Scientist: What does the patch of target surface that this binder covers look like?

Colleague: The target is RNA 2',3'-cyclic phosphodiesterase from Corallincola, and the patch is mostly helical with a few loop residues at its edges. It is mixed in character: a tryptophan and some leucines offer greasy area, glutamines offer hydrogen bonds, and acidic residues and an arginine supply charge. Every verdict on binding here comes from a computed interface score, and the structures are modelled too, so nothing is measured.

Scientist: Here are the two chains we start from.
Target: MTNQGKRLFLALGFNRKIQRQISQYQNQFATWGSLVSTTNLHQTLAFLGQLGEEQEQQLRLWCRQISAAGFKQTCDHFGYWRKPQIIYLAPGVPPPQLLSLVTSLHQITDALGIEREQRPYQPHITLCRKVRQPPELADLAVDISFHADHFALFQSRSEATGVRYIELERWPLLGN
Starting binder, a 63-residue minibinder: MMSIEDMVKEAKSLIEKANAKNKPRWRELLEGALRQAERGNEKQARKRLSLLIFFARQKIAAQ

Predicted starting complex, target first:
């Protein structure tokens, strides 16, 4: 069983208040695909894939060393990506502190030999999957703000009822 | 370019300056880098050592 490795990623999770706000906007997409469950809502920072035991141990130690500022993010538009077939929520202007955090995480994953995608980071929150053809998104208004005060390591687990994301460890982002 | 041996000496010096919380953590990070060097993964060992030295210097400077 240890040979199968965990499927891991680093992300921002959301409290119940923010989950409810996102869910209210998300529901309009219910007939266009499969909605991401409220408890699975997140904003990915880094995909890690399957890690060995030593890589995961070292990753957690490195994440504990991060001294990164917390930040406010305002998500102000919906988008659609054809290849993954998702409707997402995103900020028009990513917070500089978010981008700095992701850069720090990439330094860690590079040092641990963890393969990552080379394309630029695009912050987003997936709302609906399996969307073959989206509705008209450009005219839909959205304005959701949250304060990021931690980031976390999540496991993606396939279950009979669908995928479930399980938080394994979280680390604070600092106020100033 | 520093040798791995010189980087290890620098990391050990920084660990001696660490507070009680960070000292055991930085030791474990150093041991991870040393294991990579022992296995012949010199490039990864150098990356881990460079990152450890960088973070340790920042943490000490902020004290």
């Amino acid at each position: 069983m240890t040979n199968q490795g965990k499927r891991l990623f680093l992300a921002l999770g959301f409290n119940r208040k923010i989950q409810r706000q996102i869910s209210q906007y998300q529901n309009q997409f219910a007939t266009w695909g499969s909605l991401v469950s409220t408890t699975n809502l997140h904003q990915t920072l880094a995909f890690l894939g399957q890690l060995g035991e030593e890589q995961e141990q070292q990753l957690r130690l490195w994440c504990r060393q991060i001294s990164a500022a917390g930040f406010k993010q305002t998500c102000d538009h919906f988008g659609y990506w054809r290849k993954p077939q998702i409707i997402y929520l995103a900020p028009g202007v990513p917070p500089p502190q978010l981008l700095s955090l992701v850069t720090s995480l990439h330094q860690i994953t590079d040092a641990l030999g963890i393969e990552r995608e080379q394309r630029p980071y695009q912050p987003h929150i997936t709302l609906c999957r399996k969307v073959r053809q989206p509705p008209e998104l450009a005219d839909l208004a959205v304005d959701i703000s949250f304060h990021a005060d931690h980031f976390a390591l999540f496991q993606s687990r396939s279950e009979a009822t669908g995928v479930r994301y399980i938080e394994l460890e979280r680390w604070p982002l600092l106020g100033n | 370019m520093m040798s791995i041996e010189d980087m290890v000496k620098e990391a050990k010096s920084l660990i001696e300056k660490a507070n009680a919380k960070n000292k055991p953590r930085w030791r474990e990070l150093l041991e991870g880098a040393l294991r990579q060097a022992e296995r012949g993964n010199e490039k990864q060992a150098r990356k881990r050592l460079s990152l450890l030295i960088f973070f340790a210097r920042q943490k000490i400077a902020a004290q």

Colleague: Two binder helices make the contacts. On helix 2, Trp26 hydrogen-bonds to target Gln65, Leu29 packs against target Leu61 and Trp62, and Arg35 forms a salt bridge with target Glu54. On helix 3, Arg48 also pairs with Glu54, Leu51, Leu52 and Phe55 gather around Trp62, and Lys59 reaches the target loop at Ser67. That is the first working design.

Scientist: Take the double mutant L29M/R48Q first, one mutation on each helix. How does it fare?

Colleague: It ranks lower than the working design, which stays as it is. Binder Arg48 had a salt bridge to target Glu54, a hydrogen bond to Gln58 and packing on Ala111 and Leu112; Gln48 keeps only the Ala111 contact. Met29 holds on to target Trp62 but loses Leu61. The whole pose also shifts, so the loss can't be pinned on either mutation.

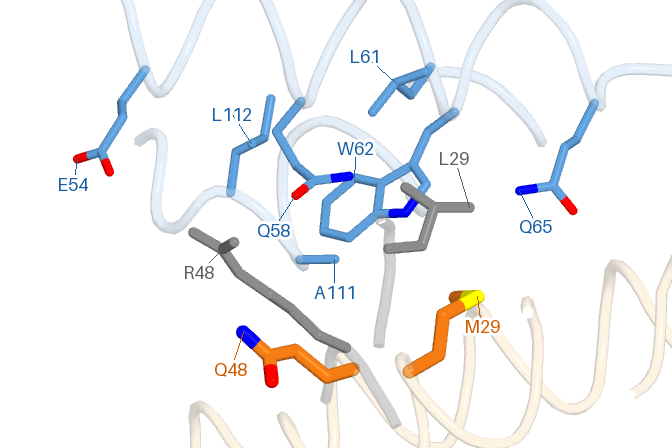
Mutations R48Q and L29M, with the old side chains in gray, the new ones in orange, and target residues Glu54, Gln58, Leu61, Trp62, Gln65, Ala111 and Leu112 in blue. These views use one predicted model apiece and draw its polar contacts as dashes; the text counts only contacts that most of the models share.

Scientist: What about R48E alone, on helix 3?

Colleague: Computed binding goes down by a large margin, and the mutation is dropped. Arg48 is the residue that pairs with target Glu54, and the model can't place Glu48 with any certainty. A likely reason is charge: the mutation swaps a partner for Glu54 for a second acid, and like charges repel.

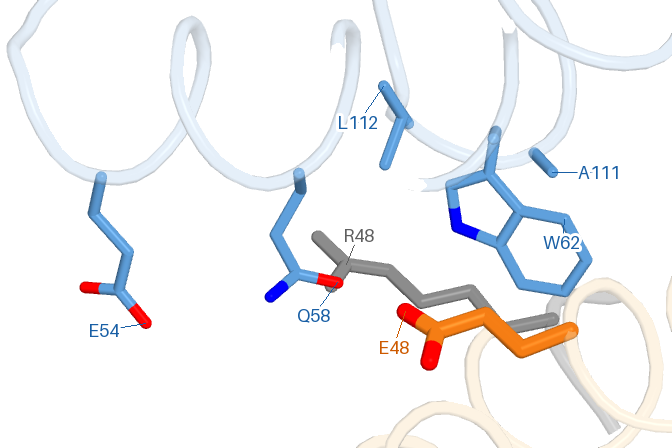
Mutation R48E, drawn with target residues Glu54, Gln58, Trp62, Ala111 and Leu112.

Scientist: And L29M by itself, on helix 2?

Colleague: It is computed to be about level with the working design, so it isn't carried forward. Met29 still packs on target Trp62 but no longer on Leu61. The pose shifts, and binder Gln44 trades its packing on target Leu112 for side-chain hydrogen bonds to the backbone of Asp110 and Ala111. Leucine and methionine are both greasy and similar in size, which probably explains why so little changes.

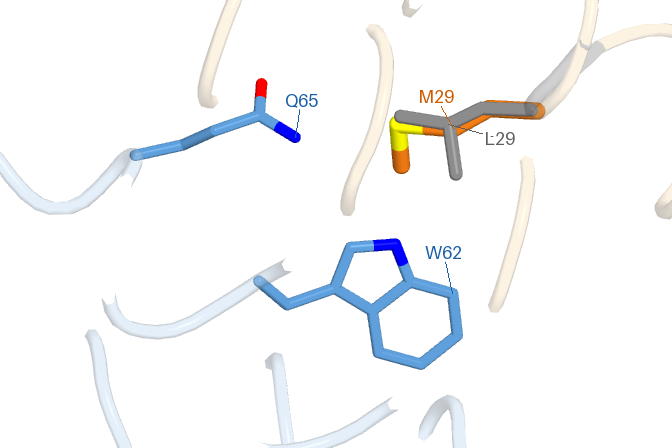
Mutation L29M, with the old binder laid onto the new pose and target residues Trp62 and Gln65 drawn.

Scientist: Next is E28N, the neighboring position on helix 2.

Colleague: That mutant is inferior by the score, and Glu28 stays. In the working design, the backbone of binder residue 28 hydrogen-bonds to target Gln58 while its side chain packs on Leu61. Asn28 keeps the packing and makes its hydrogen bond to Gln58 through the side chain instead. Binder Phe55 even gains a contact with target Gln65. On paper little is lost, so the contacts don't explain the drop.

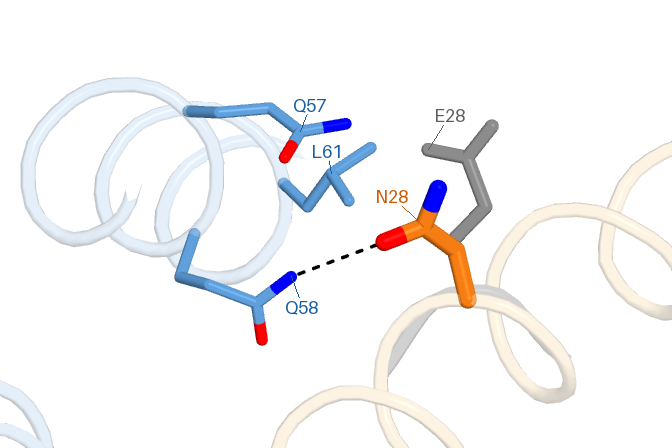
Mutation E28N, drawn with target residues Gln57, Gln58 and Leu61.

Scientist: Back to helix 3, with R48Y. What does an aromatic ring do there?

Colleague: It is computed to be strongly unfavorable, and Arg48 remains. The model has no settled position for Tyr48, so none of the arginine's contacts with target Glu54, Gln58, Ala111 or Leu112 can be counted on. The mutation removes a positive charge and adds a rigid ring at the same time, and this mutant can't say which of the two matters more.

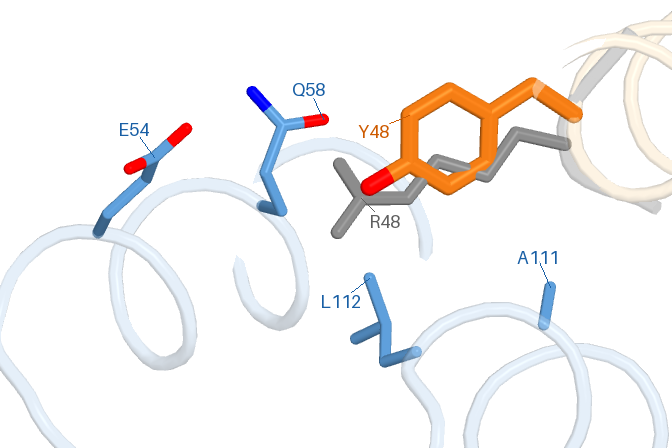
Mutation R48Y, drawn with target residues Glu54, Gln58, Ala111 and Leu112.

Scientist: Now the double mutant Q44N/R48E, both on helix 3.

Colleague: By the score it is roughly equal to the working design, so nothing is adopted. Asn44 has no lasting contact with the target, where Gln44 packed on Leu112, and Glu48 only grazes target Trp62. The pose moves: binder Trp26 and Lys59 lose their hydrogen bonds to target Gln65, while Leu29 and Phe54 pick up new packing. R48E alone was far worse, so its cost depends on what surrounds it. The shifted pose may relieve the acid, but the contacts don't really show why.

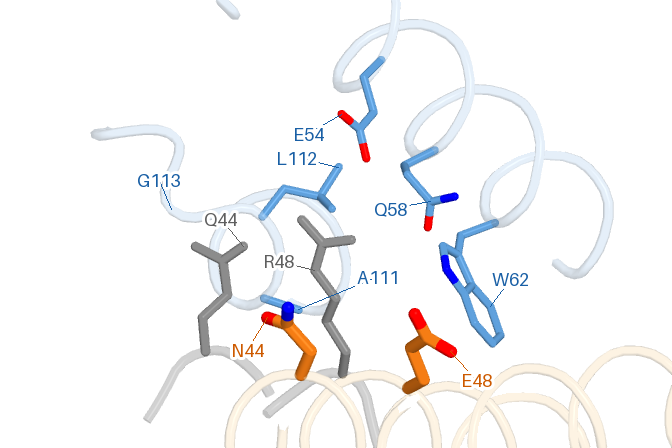
Mutations R48E and Q44N, drawn with target residues Glu54, Gln58, Trp62, Ala111, Leu112 and Gly113.

Scientist: What happens with K59Y, further along helix 3?

Colleague: The mutant ranks lower, and Lys59 is kept. The lysine side chain hydrogen-bonds to the backbone of target Gln65 and to Ser67, on the loop. Tyr59 makes no steady contact with the target at all. The plain reading is that a long, charged, flexible chain suits this polar spot and a stiff ring doesn't replace it.

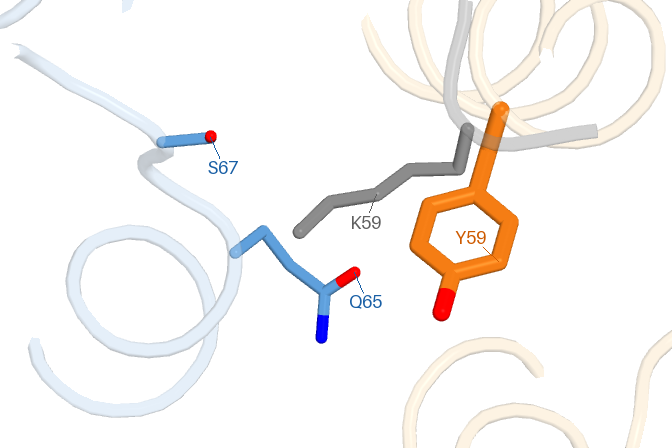
Mutation K59Y, drawn with target residues Gln65 and Ser67.

Scientist: Then Q44E, also on helix 3.

Colleague: Computed binding goes down, and the working design is unchanged. Gln44 packs on target Leu112, whereas Glu44 scarcely meets Gln58. The pose shifts as well, costing the salt bridge between binder Arg48 and target Glu54 and the hydrogen bond from Trp26 to Gln65, though Leu29, Phe54 and Phe55 gain packing. Glutamine and glutamate are nearly the same size, so the added negative charge is the likelier culprit.

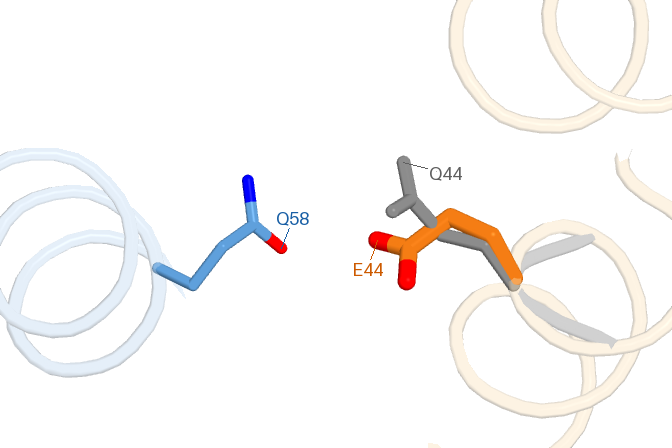
Mutation Q44E, with the old binder laid onto the new pose and target residue Gln58 drawn.

Scientist: How does L52W do, in the middle of helix 3?

Colleague: It is far inferior by the score, so Leu52 stays. That leucine packs directly on target Trp62. The model is unsure where Trp52 goes, which suggests that the space beside Trp62 holds a leucine but not a much larger ring. More greasy surface isn't automatically better when it has to fit.

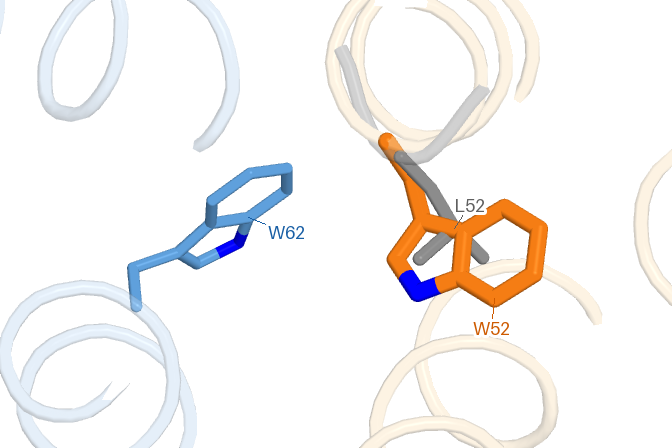
Mutation L52W, drawn with target residue Trp62.

Scientist: And R48Q, this time without a change at position 29?

Colleague: This one ranks much higher, and it becomes the new working design. Gln48 gives up the arginine's salt bridge to target Glu54 and its hydrogen bond to Gln58. In return it packs on target Trp62 and Ala111, and its side chain hydrogen-bonds to the backbone of Ala111. Glu54 isn't left alone: binder Arg35 still pairs with it, and Arg39 now does too. Leu29 and Phe55 both gain packing on target Gln65.

Scientist: So the charge at 48 wasn't essential?

Colleague: Apparently not. A neutral, mid-sized polar side chain seems to suit the spot, perhaps because other arginines can serve Glu54. The same mutation ranked lower alongside L29M, where the pose shifted, so its benefit depends on context.

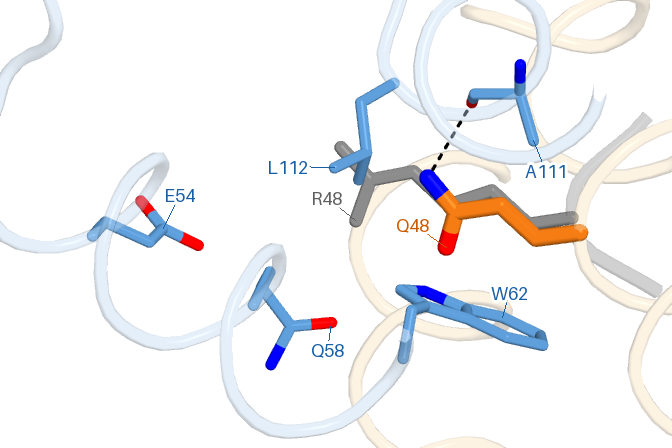
Mutation R48Q, drawn with target residues Glu54, Gln58, Trp62, Ala111 and Leu112.

Scientist: On top of that, try the double mutant K47A/L51F, both on helix 3.

Colleague: It is computed to be very unfavorable and goes no further. Lys47 packs on target Ala111, and Leu51 sits against Trp62, Gln107 and Ile108. Neither Ala47 nor Phe51 has a reliable place in the model. One mutation trims a long side chain and the other enlarges a buried-type one, so either could be at fault, or both.

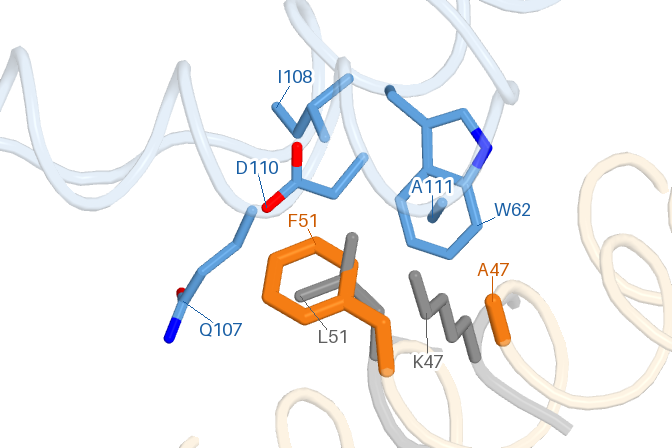
Mutations L51F and K47A, drawn with target residues Trp62, Gln107, Ile108, Asp110 and Ala111.

Scientist: What does Q44Y do in the new background?

Colleague: The mutant is inferior by the score, and Gln44 stays. Gln44 has only light contact with target Ala111, Leu112 and Gly113 here, and Tyr44 gains a hydrogen bond to Gln58. But the pose shifts, and binder Arg35 and Arg39 both lose their salt bridges to target Glu54. Tyrosine is much larger than glutamine, so its bulk may be what pushes the helices out of register with the acid.

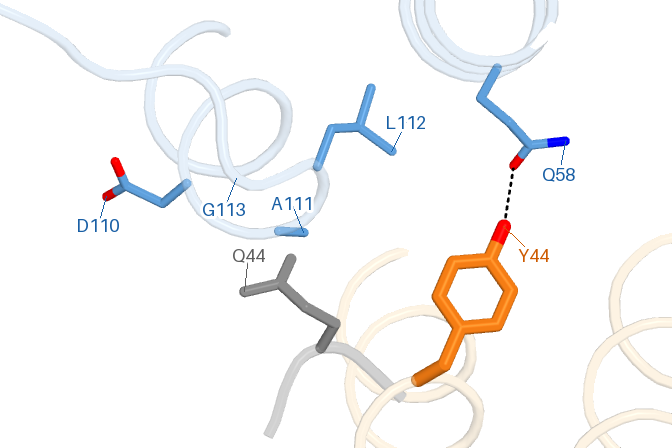
Mutation Q44Y, drawn with target residues Gln58, Asp110, Ala111, Leu112 and Gly113.

Scientist: Now K47E, which reverses a charge on helix 3.

Colleague: Computed binding falls sharply, and Lys47 is kept. The listed contact doesn't change: Glu47 packs on target Ala111 just as the lysine did. What differs is the charge, and the target has an acid, Asp110, right next to Ala111 in its chain. Repulsion between the two acids is a reasonable inference, though the contacts alone don't prove it.

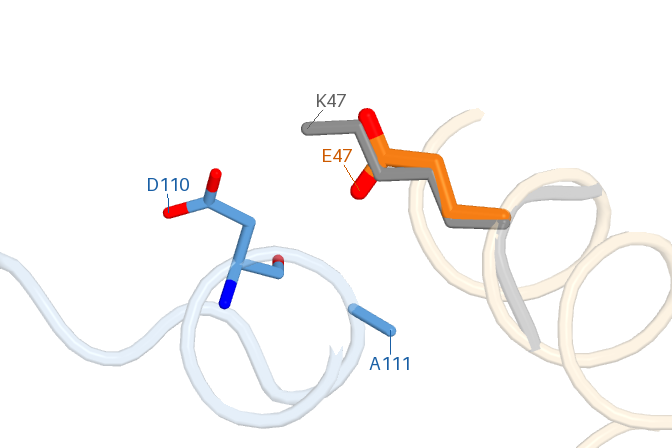
Mutation K47E, drawn with target residues Asp110 and Ala111.

Scientist: And R35H, on helix 2?

Colleague: It ranks far lower, so Arg35 remains. The arginine pairs with target Glu54; His35 has no steady contact with the target. Binder Arg39 loses its own salt bridge to Glu54 as well, and Gln48 comes off Trp62. Leu51 and Phe54 gain some packing, but that doesn't make up for it. Histidine is shorter and mostly uncharged at neutral pH, so it is probably a poor stand-in for arginine opposite an acid.

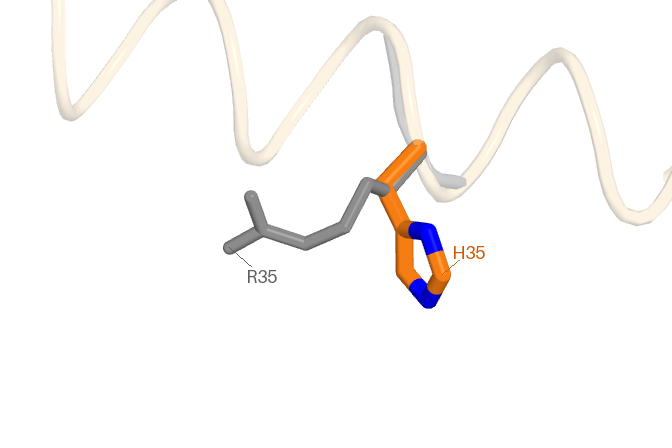
Mutation R35H, with the old binder laid onto the new pose and no target residue close enough to be drawn.

Scientist: Then the double mutant R35L/L52N, one mutation per helix.

Colleague: By the score it is much worse, and neither mutation is taken up. Arg35 holds target Glu54 and Leu52 packs on target Trp62, while the model can't settle either replacement. Leucine can't pair with an acid, and asparagine is a polar side chain set against a greasy ring. Both swaps look poorly matched, but the pair doesn't tell us how much each one costs.

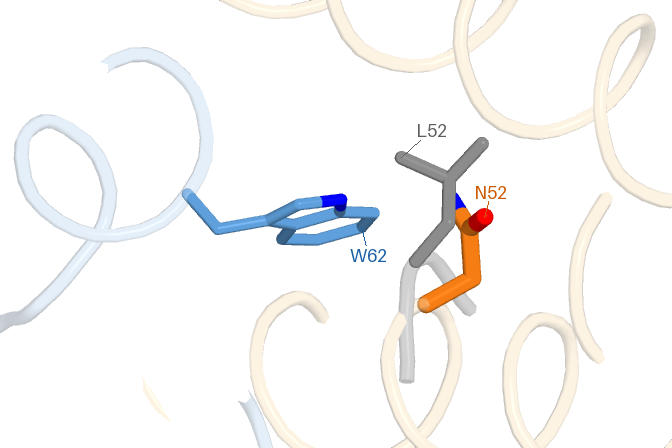
Mutation L52N from this double mutant, drawn with target residue Trp62.

Scientist: What about K47D, the shorter acid at position 47?

Colleague: That is computed to be unfavorable too, and the lysine stays, though the drop isn't as steep as with K47E. Asp47 still packs on target Ala111. Again the contact survives while the charge flips, which fits the idea that an acid is unwelcome near target Asp110. Why the shorter acid is less costly, the contacts don't say.

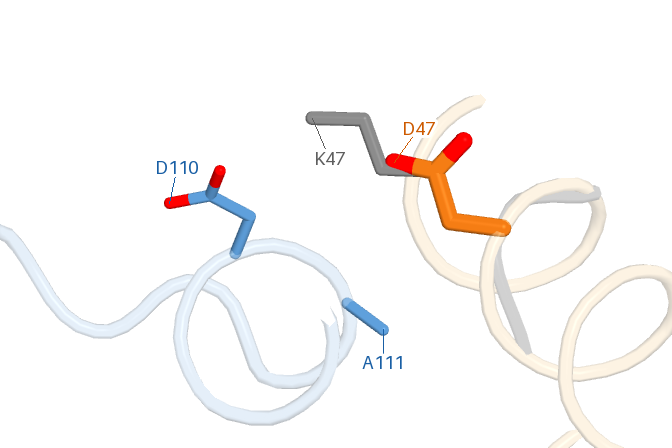
Mutation K47D, drawn with target residues Asp110 and Ala111.

Scientist: Now the double mutant R25D/W26F, at the start of helix 2's contact surface.

Colleague: It is superior by the score, and both mutations go into the working design. Arg25 only brushed target Arg64 and Gln65. Asp25 forms a salt bridge with Arg64 and packs on Leu61. Trp26 gives up its hydrogen bond to target Gln65, and Phe26 packs on that same residue instead. Replacing a positive charge with a negative one beside an arginine makes good sense, but the two mutations arrive together, so the gain belongs to the pair.

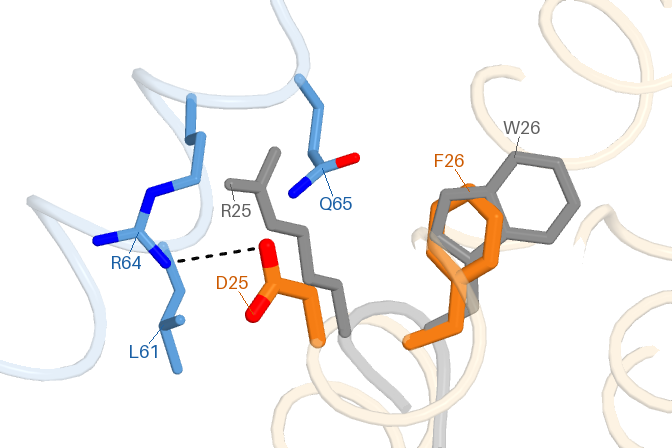
Mutations R25D and W26F, drawn with target residues Leu61, Arg64 and Gln65.

Scientist: And E28K/L29E, the next two positions along?

Colleague: This double mutant ranks far below the working design and is set aside. Glu28 packs on target Leu61, and Leu29 packs on Leu61, Trp62 and Gln65. Neither Lys28 nor Glu29 is placed with confidence. Putting a charged side chain where Leu29 meets greasy target residues is a likely problem, but E28K comes with it, so the blame stays shared.

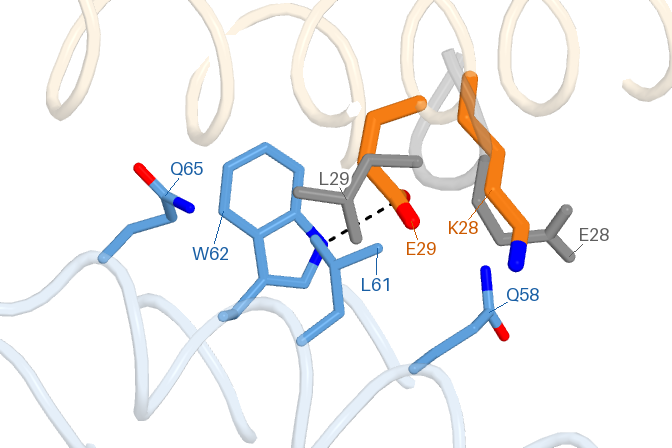
Mutations L29E and E28K, drawn with target residues Gln58, Leu61, Trp62 and Gln65.

Scientist: Where does that leave the design?

Colleague: The best one carries R48Q, R25D and W26F, and it is computed to be far superior to the start, with a confidently predicted interface.
Final binder: MMSIEDMVKEAKSLIEKANAKNKPDFRELLEGALRQAERGNEKQARKQLSLLIFFARQKIAAQ

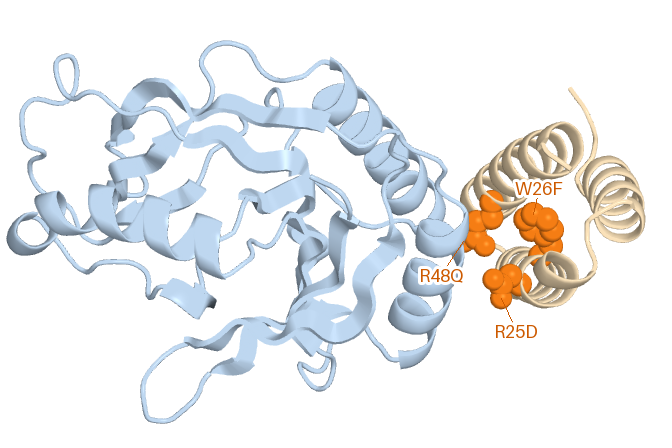
The whole final complex, with the target in pale blue, the binder in pale orange, and the side chains that differ from the start shown as orange spheres.

Scientist: So what does this target want from a binder?

Colleague: The predictions favor a greasy core around target Trp62. Binder Leu29, Leu51, Leu52 and Phe55 supply it. At 52, leucine is preferred to tryptophan. At 29, methionine alone is tolerated, while glutamate fails only in company with E28K. Phe51 was seen only beside K47A, so that position's limits are less certain, and Phe55 was never varied.

Scientist: And the charges?

Colleague: They should complement the target. Arg35 and Arg39 both pair with target Glu54, and histidine at 35 is a poor substitute; Arg39 itself is untested. Asp25 suits target Arg64, with its benefit shared with Phe26. Lys47 should not become an acid, and Lys59 is worth keeping for its hydrogen bonds to Gln65 and Ser67.

Scientist: What about the polar positions, 28, 44 and 48?

Colleague: Glutamine is the favored choice at 48, where tyrosine or a lone glutamate is predicted to do badly in the starting background. At 44, glutamine beats glutamate and tyrosine, and in the final model its side chain hydrogen-bonds to the backbone of target Gly113. Glu28 is preferred to asparagine, for reasons the contacts leave open. Above all, avoid oversized rings in snug spots and acids near target Asp110, and retest a mutation when its surroundings change, because R48Q and R48E both rank differently in different company.